# Mutating a nanobody against bacterial acylphosphatase

The target is a bacterial acylphosphatase: MVLHAIIKGKVQGVGYRYFTQKIASELKLKGWVKNNPDGTVEVWAEGDENTLNIFLDNLRKGPPLSFVEDIKYEFIDKEGGFADFEIRY

The starting nanobody, numbered sequentially along its chain, is: QVQLVESGGGLVQAGGSLRLSCAASGSGASIATMGWYRQAPGKQRDFLAVIDIDGKAYYADSVKGRFTISRDNAKNTAYLQMNSLKVEDTAVYYCAADLDFLYGTTYWGQGTQVTVSS

In silico complex, binder last:
């Protein structure tokens, strides 16, 4: 299962990508996170659906000085493709 | 090294107002974002407000309309104006700050007590 999410708000320049990678690693998820030019953060995470829902709840909180206004997301029935969880630049 | 010192806490009657200050100090520090949290006894720290270097502010729904965050960039100081205080606002209030270019590091103050009596 894949979670693909776009996070809007005060989410760039606040350590959001580092926070995302840390949580994904703790949950043993694979994929990536990146900053988009429009100020959003984009996440692709591969794992089981229950773990991905926990991950999504953490994305709604974010790091201490972030502010999440909205998350647009979808679950995709796919497996595999990544060996770790990386920050893309 | 950045140190954050909160001030302005105290005892106030319900319906009253307080203004908290948070001064950041440290040679060469560039403060990007500043914010306020609070922690009531037996609870986790709750987000209240954050302000970026350009002065754009974001608020938790629980305090929107009653609390106002501001900052003075020349003094590296953030303020929290708290109006229409309620007994449930009683907590230790913490200042927080992120530096430019640092991932995953947030600096926290020691906290200041705010007590709202009925």
């Amino acid at each position: 299962m894949v979670l693909h999410a776009i996070i809007k708000g005060k989410v760039q320049g606040v350590g959001y990508r580092y926070f995302t990678q840390k949580i994904a690693s703790e949950l043993k998820l694979k994929g990536w996170v990146k900053n988009n030019p429009d100020g959003t953060v984009e996440v692709w995470a591969e794992g089981d659906e229950n773990t991905l829902n926990i991950f999504l709840d953490n994305l709604r909180k974010g790091p201490p000085l972030s502010f999440v206004e909205d998350i647009k997301y979808e679950f995709i029935d796919k497996e595999g493709g990544f060996a770790d969880f990386e920050i893309r630049y | 090294q950045v140190q954050l010192v909160e001030s302005g806490g105290g005892l106030v009657q319900a319906g009253g107002s307080l203004r908290l200050s948070c001064a950041a100090s440290g040679s060469g520090a560039s403060i990007a974002t500043m914010g306020w949290y609070r922690q009531a006894p037996g609870k986790q720290r709750d987000f209240l407000a954050v302000i970026d270097i350009d002065g754009k502010a974001y608020y938790a729904d629980s305090v929107k309309g009653r609390f106002t965050i501001s900052r003075d960039n020349a003094k590296n100081t953030a303020y929290l104006q708290m109006n229409s205080l309620k007994v449930e606002d009683t907590a230790v209030y913490y200042c927080a700050a992120d530096l430019d270019f640092l991932y995953g590091t947030t600096y926290w103050g020691q906290g200041t007590q705010v007590t709202v009596s009925s």

All structures and effects here come from computed predictions, not from measurements.

## Step 1: G35->I/Y59->L

Against the starting design, the G35->I/Y59->L variant loses on predicted affinity. Originally, G35 in CDR1 grazes the target's L65, and Y59 in CDR2 grazes its F67. The variant has no reliable pose to inspect. Isoleucine may crowd a spot where glycine leaves room, but either mutation could be responsible. The start remains the working design.

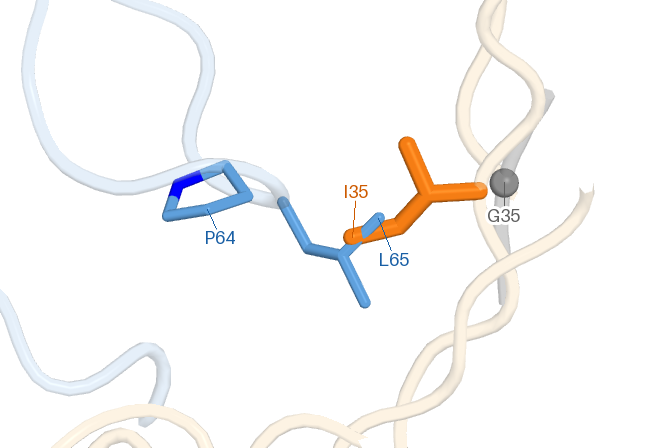
G35->I overlaid on the earlier pose near target P64 and L65, with the old side chain gray, the new one orange and target residues blue. Here and below, any dashes link polar atoms that lie close in one sampled model; the discussion ignores those that don't recur across predictions.

## Step 2: Y58->H/G104->R

Given Y58->H/G104->R, the binder is predicted to bind the target much worse. In the working design, CDR2's Y58 rests against target K10 and F67, while CDR3's G104 just reaches target G15. The variant cannot be placed with confidence. A smaller, more polar ring at 58 could weaken packing, and a long, charged arginine may not fit at 104. Both are dropped.

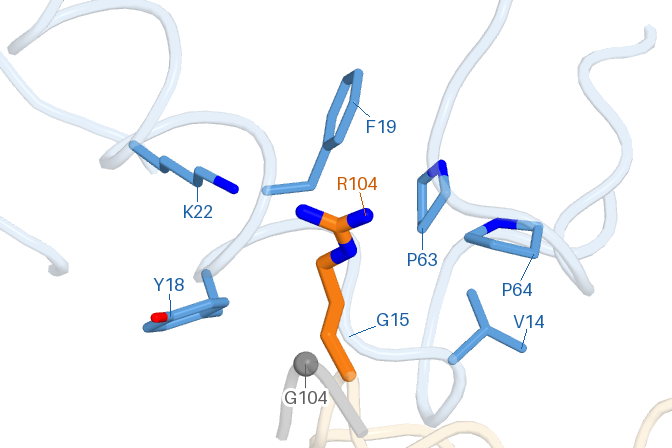
G104->R overlaid on the earlier pose, near target V14, G15, Y18 and P64.

## Step 3: A32->L

Once A32->L is introduced, the nanobody is predicted to be neither a tighter nor a weaker binder. This CDR1 position makes no consistent contact as alanine or leucine, so the extra hydrophobic surface apparently has nothing to rest on. The working design keeps alanine.

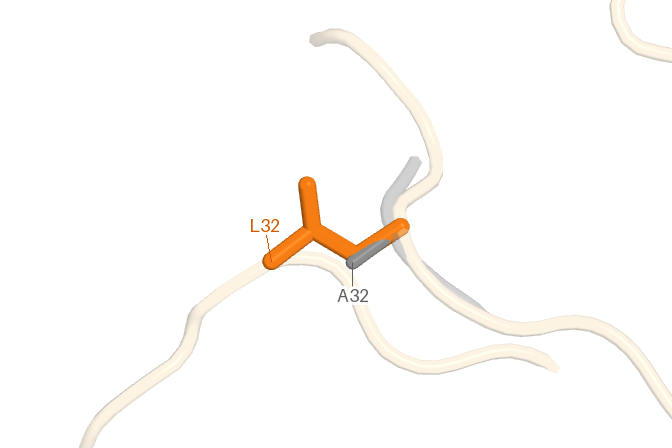
A32->L, with no target residue near enough to draw.

## Step 4: D98->V/F101->D

In the prediction, the CDR3 pair D98->V/F101->D helps binding. D98 holds a carboxylate against the target's hydrophobic L65. Valine keeps that contact and adds target V14, a plausibly better chemical match. Position 101 has no stable contact before or after.

Nearby, the binder's T33 picks up packing against target K10 and V14, plus a hydrogen bond to the G13 backbone, while binder T106 loses L65. The contacts point toward valine, though the mutations are not separated here. Both enter the working design.

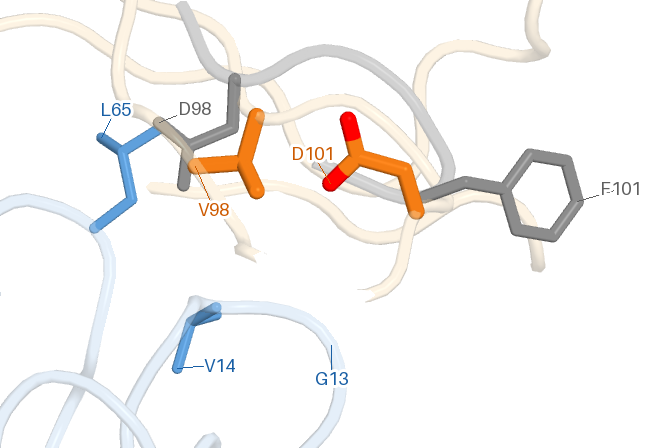
D98->V/F101->D beside target G13, V14 and L65.

## Step 5: Y103->T

When Y103->T is introduced into the working design, predicted binding improves. The CDR3 tyrosine lies against the target's helical Y18, whereas threonine only brushes Y18 and G15.

The gain shows up at the binder's D101, which now packs against target G13 and hydrogen-bonds to the backbone of G13 and V14. The smaller side chain may let CDR3 settle so that its aspartate reaches this loop. T103 is carried forward.

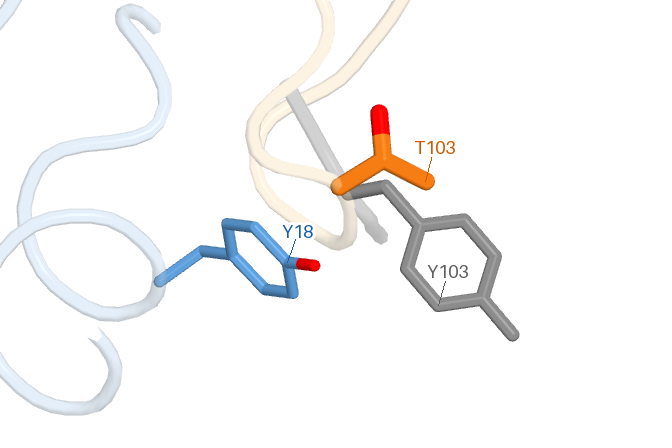
Y103->T next to target Y18.

## Step 6: Y59->S

The Y59->S variant has lower predicted affinity than the working design. Both side chains make only glancing contact with target F67, so the contacts do not explain the loss. Since leucine here was also part of a losing variant, tyrosine may help support CDR2. It stays.

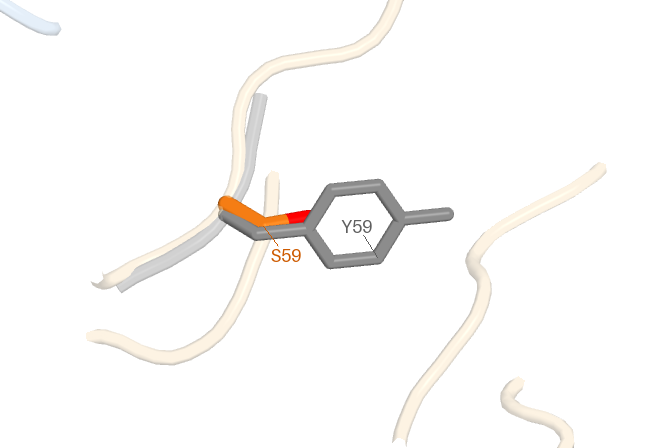
Y59->S, with no target residue within drawing range.

## Step 7: D52->N/Y58->G

Against the working design, D52->N/Y58->G loses heavily on predicted affinity. In CDR2, D52 sits at the edge of contact with target K10, and Y58 covers K10 and F67. No dependable pose emerges for the variant. Glycine removes the whole aromatic surface, and asparagine removes a negative charge near a lysine. Either could matter, and neither is kept.

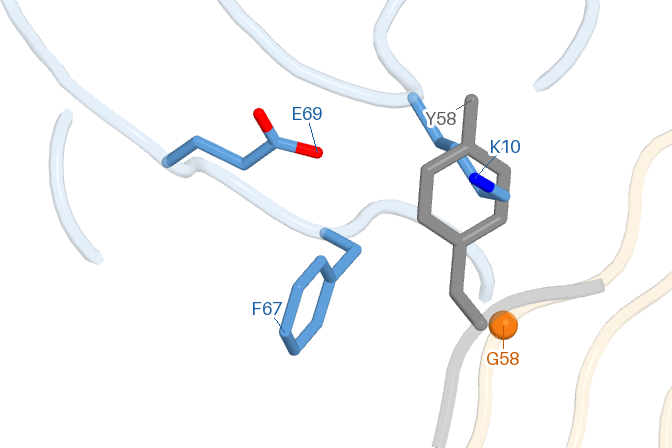
Y58->G with target K10, F67 and E69.

## Step 8: V98->L/T103->S

With V98->L/T103->S, the binder is expected to bind far worse. Leucine still packs against target V14 and L65, but serine loses threonine's light contact with G15 and Y18. The binder's T33 gives up both its G13 hydrogen bond and its V14 packing, and framework Y37 moves its hydrogen bond from the target's P64 backbone to that of L65.

The longer leucine may nudge the target loop away from T33, though serine could share the blame. The working design is unchanged.

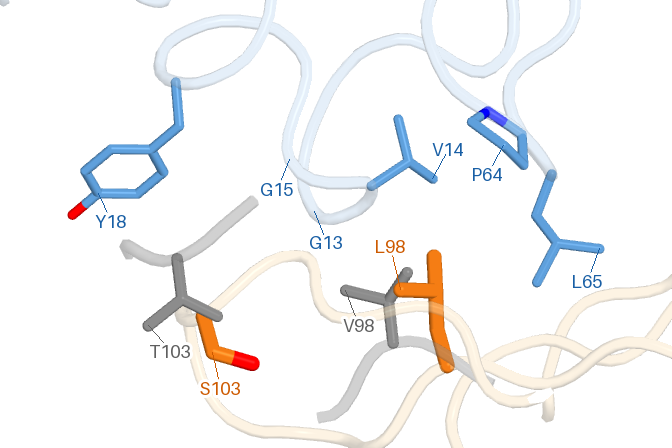
V98->L/T103->S among target G13, V14, G15, Y18, P64 and L65.

## Step 9: D52->P/D101->G

Once D52->P/D101->G is introduced, the nanobody becomes a much weaker binder in the prediction. Proline actually packs more closely on target K10 than D52 does, but glycine at 101 has no lasting contact.

In the working design, D101 hydrogen-bonds to the backbone of target G13, V14 and G15, forms a salt bridge with R17 and hydrogen-bonds to N35. Backbone amides beside an arginine make a natural home for a carboxylate. Losing this network is the likeliest cause, although proline may also distort CDR2. Both aspartates stay.

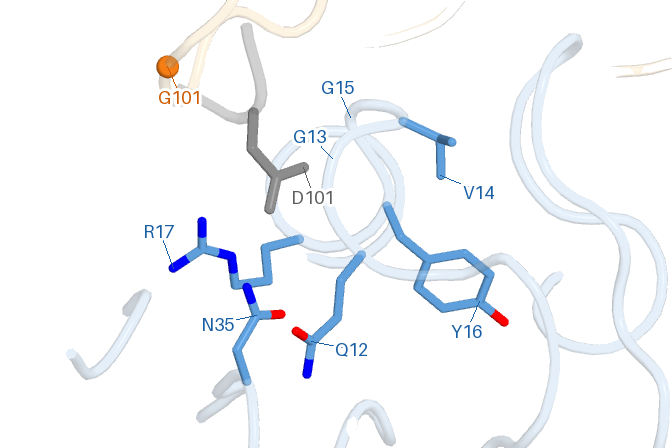
D101->G beside the target's Q12 to R17 stretch and N35.

## Step 10: A32->L/T106->A

The pair A32->L/T106->A is computed to help binding. By now A32 skims target G13, and leucine turns that into real packing. In CDR3, T106 rests on target P64, and alanine keeps the contact with less bulk.

Elsewhere on the binder, V50 gains target K10 and Y58 gains G9. Y37 leaves P64 and hydrogen-bonds to the L65 backbone instead. Leucine made no difference in step 3, so it may need the remodelled CDR3, or alanine may be supplying the gain. Both join the working design.

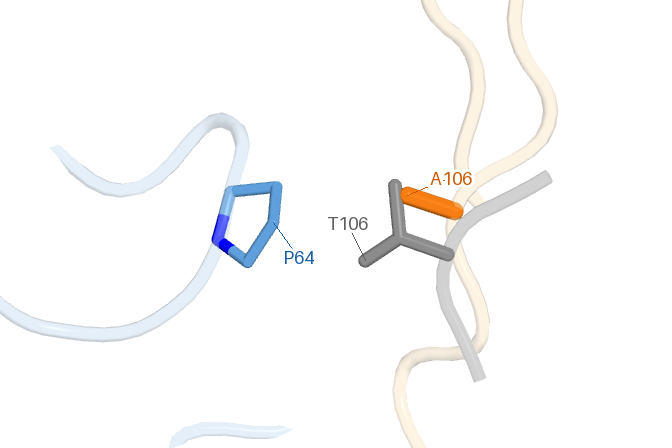
T106->A against target P64.

## Step 11: T33->S/Y58->F

When T33->S/Y58->F is introduced, predicted binding declines. Serine keeps the hydrogen bond to the target's G13 backbone and adds one to K10, but loses threonine's packing against K10, V14 and L65. Phenylalanine retains tyrosine's contacts with target G9, K10, F67 and E69.

This suggests that threonine's methyl group is worth more than the new hydrogen bond, although Y58's hydroxyl may also count. Neither mutation is adopted.

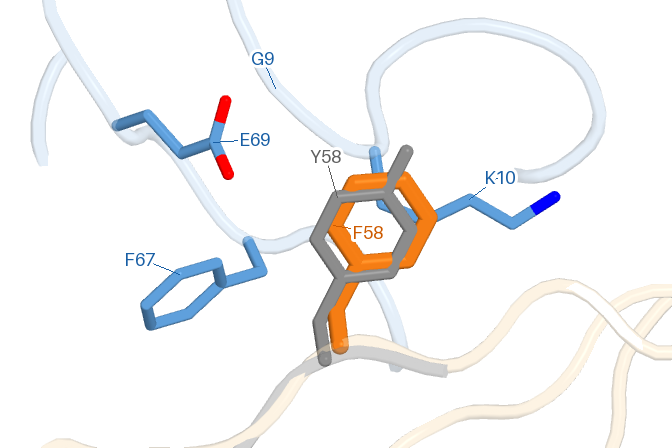
Y58->F against target G9, K10, F67 and E69.

## Step 12: T33->Y

The T33->Y variant shows a large drop in predicted affinity and has no trustworthy pose. T33 nestles among target K10, V14 and L65 while bonding to the G13 backbone. Tyrosine is probably too large for that space, just as serine seems too small to fill it. Threonine stays.

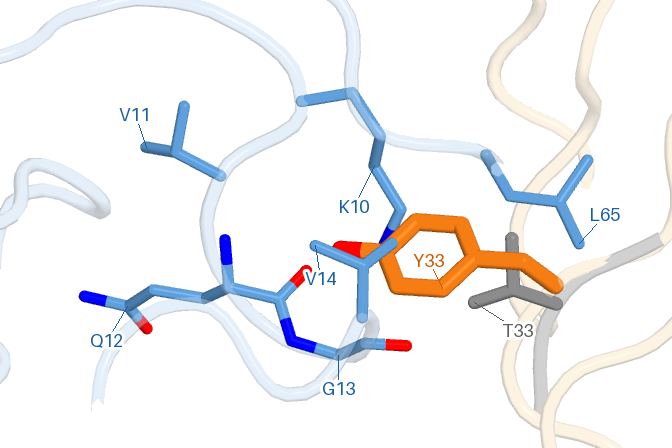
T33->Y overlaid on the earlier pose, near target K10, G13, V14 and L65.

## Step 13: A97->D/G104->R

Against the working design, A97->D/G104->R loses by a wide margin on predicted affinity. In CDR3, A97 lightly touches target L65, and G104 lightly touches V14 and G15. The variant's placement is too uncertain to read, but both mutations put charge near nonpolar surface. Arginine at 104 also featured in step 2's large loss, which makes it suspect without isolating it. Both are discarded.

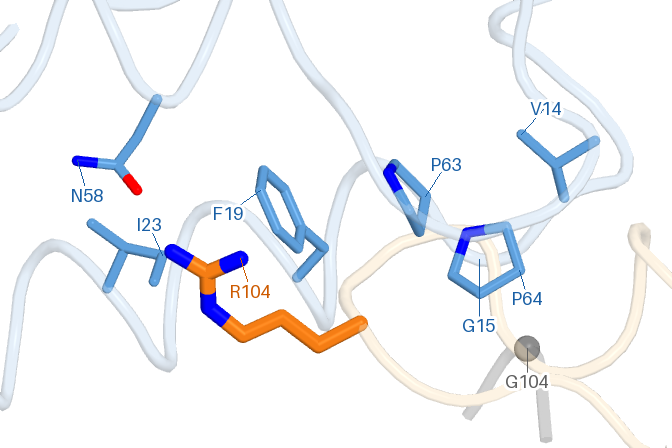
G104->R overlaid on the earlier pose, near target V14, G15, F19 and P64.

## Step 14: V98->H/T103->Y

If the binder is given V98->H/T103->Y, it is predicted to bind worse. Histidine keeps the packing on target V14 and L65 and adds hydrogen bonds to the V14 and P64 backbone. The restored tyrosine only brushes G15 and Y18, as threonine does. Binder D101 gains target Q12, while A106 loses P64.

The added hydrogen bonds do not bring a better result. Bulk at either position may be the cost, and step 5 already favored threonine at 103. The working design stands.

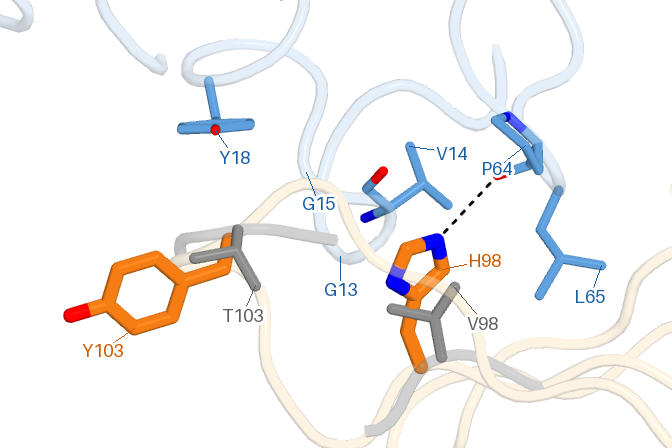
V98->H/T103->Y with target V14, G15, Y18, P64 and L65.

## Step 15: V50->Y/V98->S

With V50->Y/V98->S in place, the nanobody is expected to be a far weaker binder. V50 in CDR2 packs against target K10 and L65, and V98 against V14 and L65. The variant yields no convincing pose. Tyrosine could overfill one side of L65 while serine strips hydrophobic cover from another. Both valines remain.

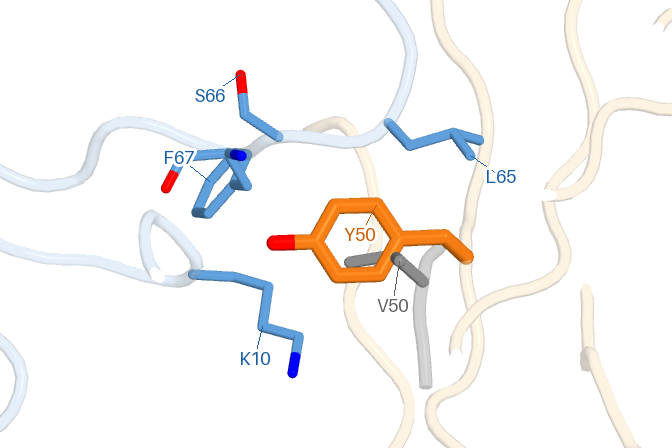
V50->Y near target K10, L65, S66 and F67.

## Step 16: V98->T

On its own, V98->T hurts predicted binding. Threonine has nearly valine's shape, with a hydroxyl replacing a methyl. It retains target L65 but loses V14, and the binder's T33 loses L65 too. With size almost unchanged, this is the clearest sign that position 98 prefers a nonpolar side chain. Valine is retained.

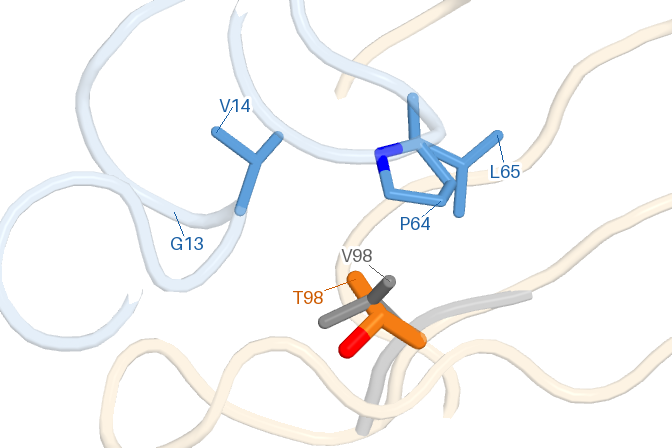
V98->T beside target G13, V14, P64 and L65.

## Step 17: A97->V

When A97->V is introduced, predicted binding holds steady. Both residues sit at the fringe of target L65, so the added bulk appears tolerated but unused. The working design keeps alanine.

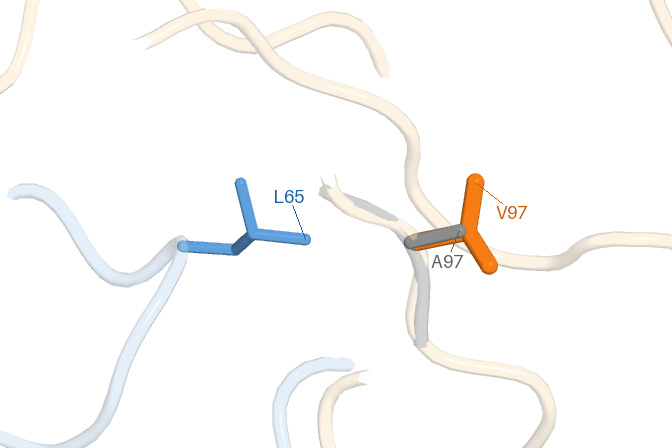
A97->V near target L65.

## The final design

The best design overall comes from step 10 and carries A32->L/D98->V/F101->D/Y103->T/T106->A. It is predicted to bind far better than the start, with moderate confidence in the modelled interface.

Its sequence is: QVQLVESGGGLVQAGGSLRLSCAASGSGASILTMGWYRQAPGKQRDFLAVIDIDGKAYYADSVKGRFTISRDNAKNTAYLQMNSLKVEDTAVYYCAAVLDDLTGTAYWGQGTQVTVSS

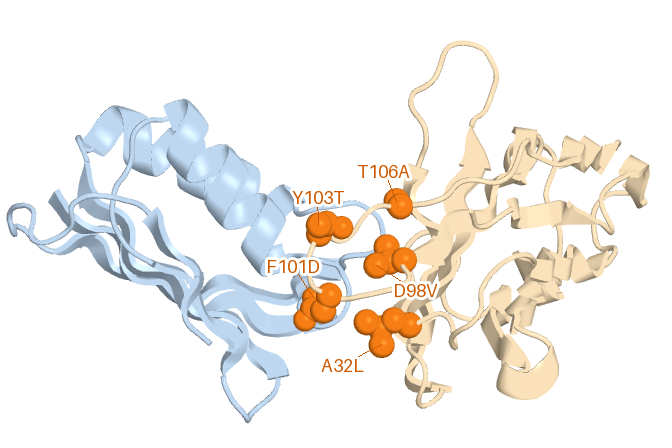
The final complex, with the target pale blue, the binder pale orange and side chains that differ from the start as orange spheres.

## What this target wants

The predictions favor a snug, mostly nonpolar surround for the target's L65 and V14. The binder's T33, Y37, V50, A96 and V98 enclose L65, with T33 and V98 also reaching V14. Threonine suits 33 because it can both pack and hydrogen-bond, and 98 does best with compact, hydrophobic valine.

They also favor aspartate at binder position 101, facing the target's G13 to G15 backbone, R17 and N35, with threonine rather than tyrosine at 103. At the edges, the binder's aromatic F47 and Y58 cover target F67, with Y58 extending over G9, K10 and E69. Binder A106 and W108 meet P64, and L32 rests on G13.

The predictions argue against a bulky ring at 33, a polar residue at 98 and replacing Y59. On the weaker evidence of paired mutations, they also discourage removing D101, replacing Y58, enlarging G35 or V50, and adding charge at 97 or 104.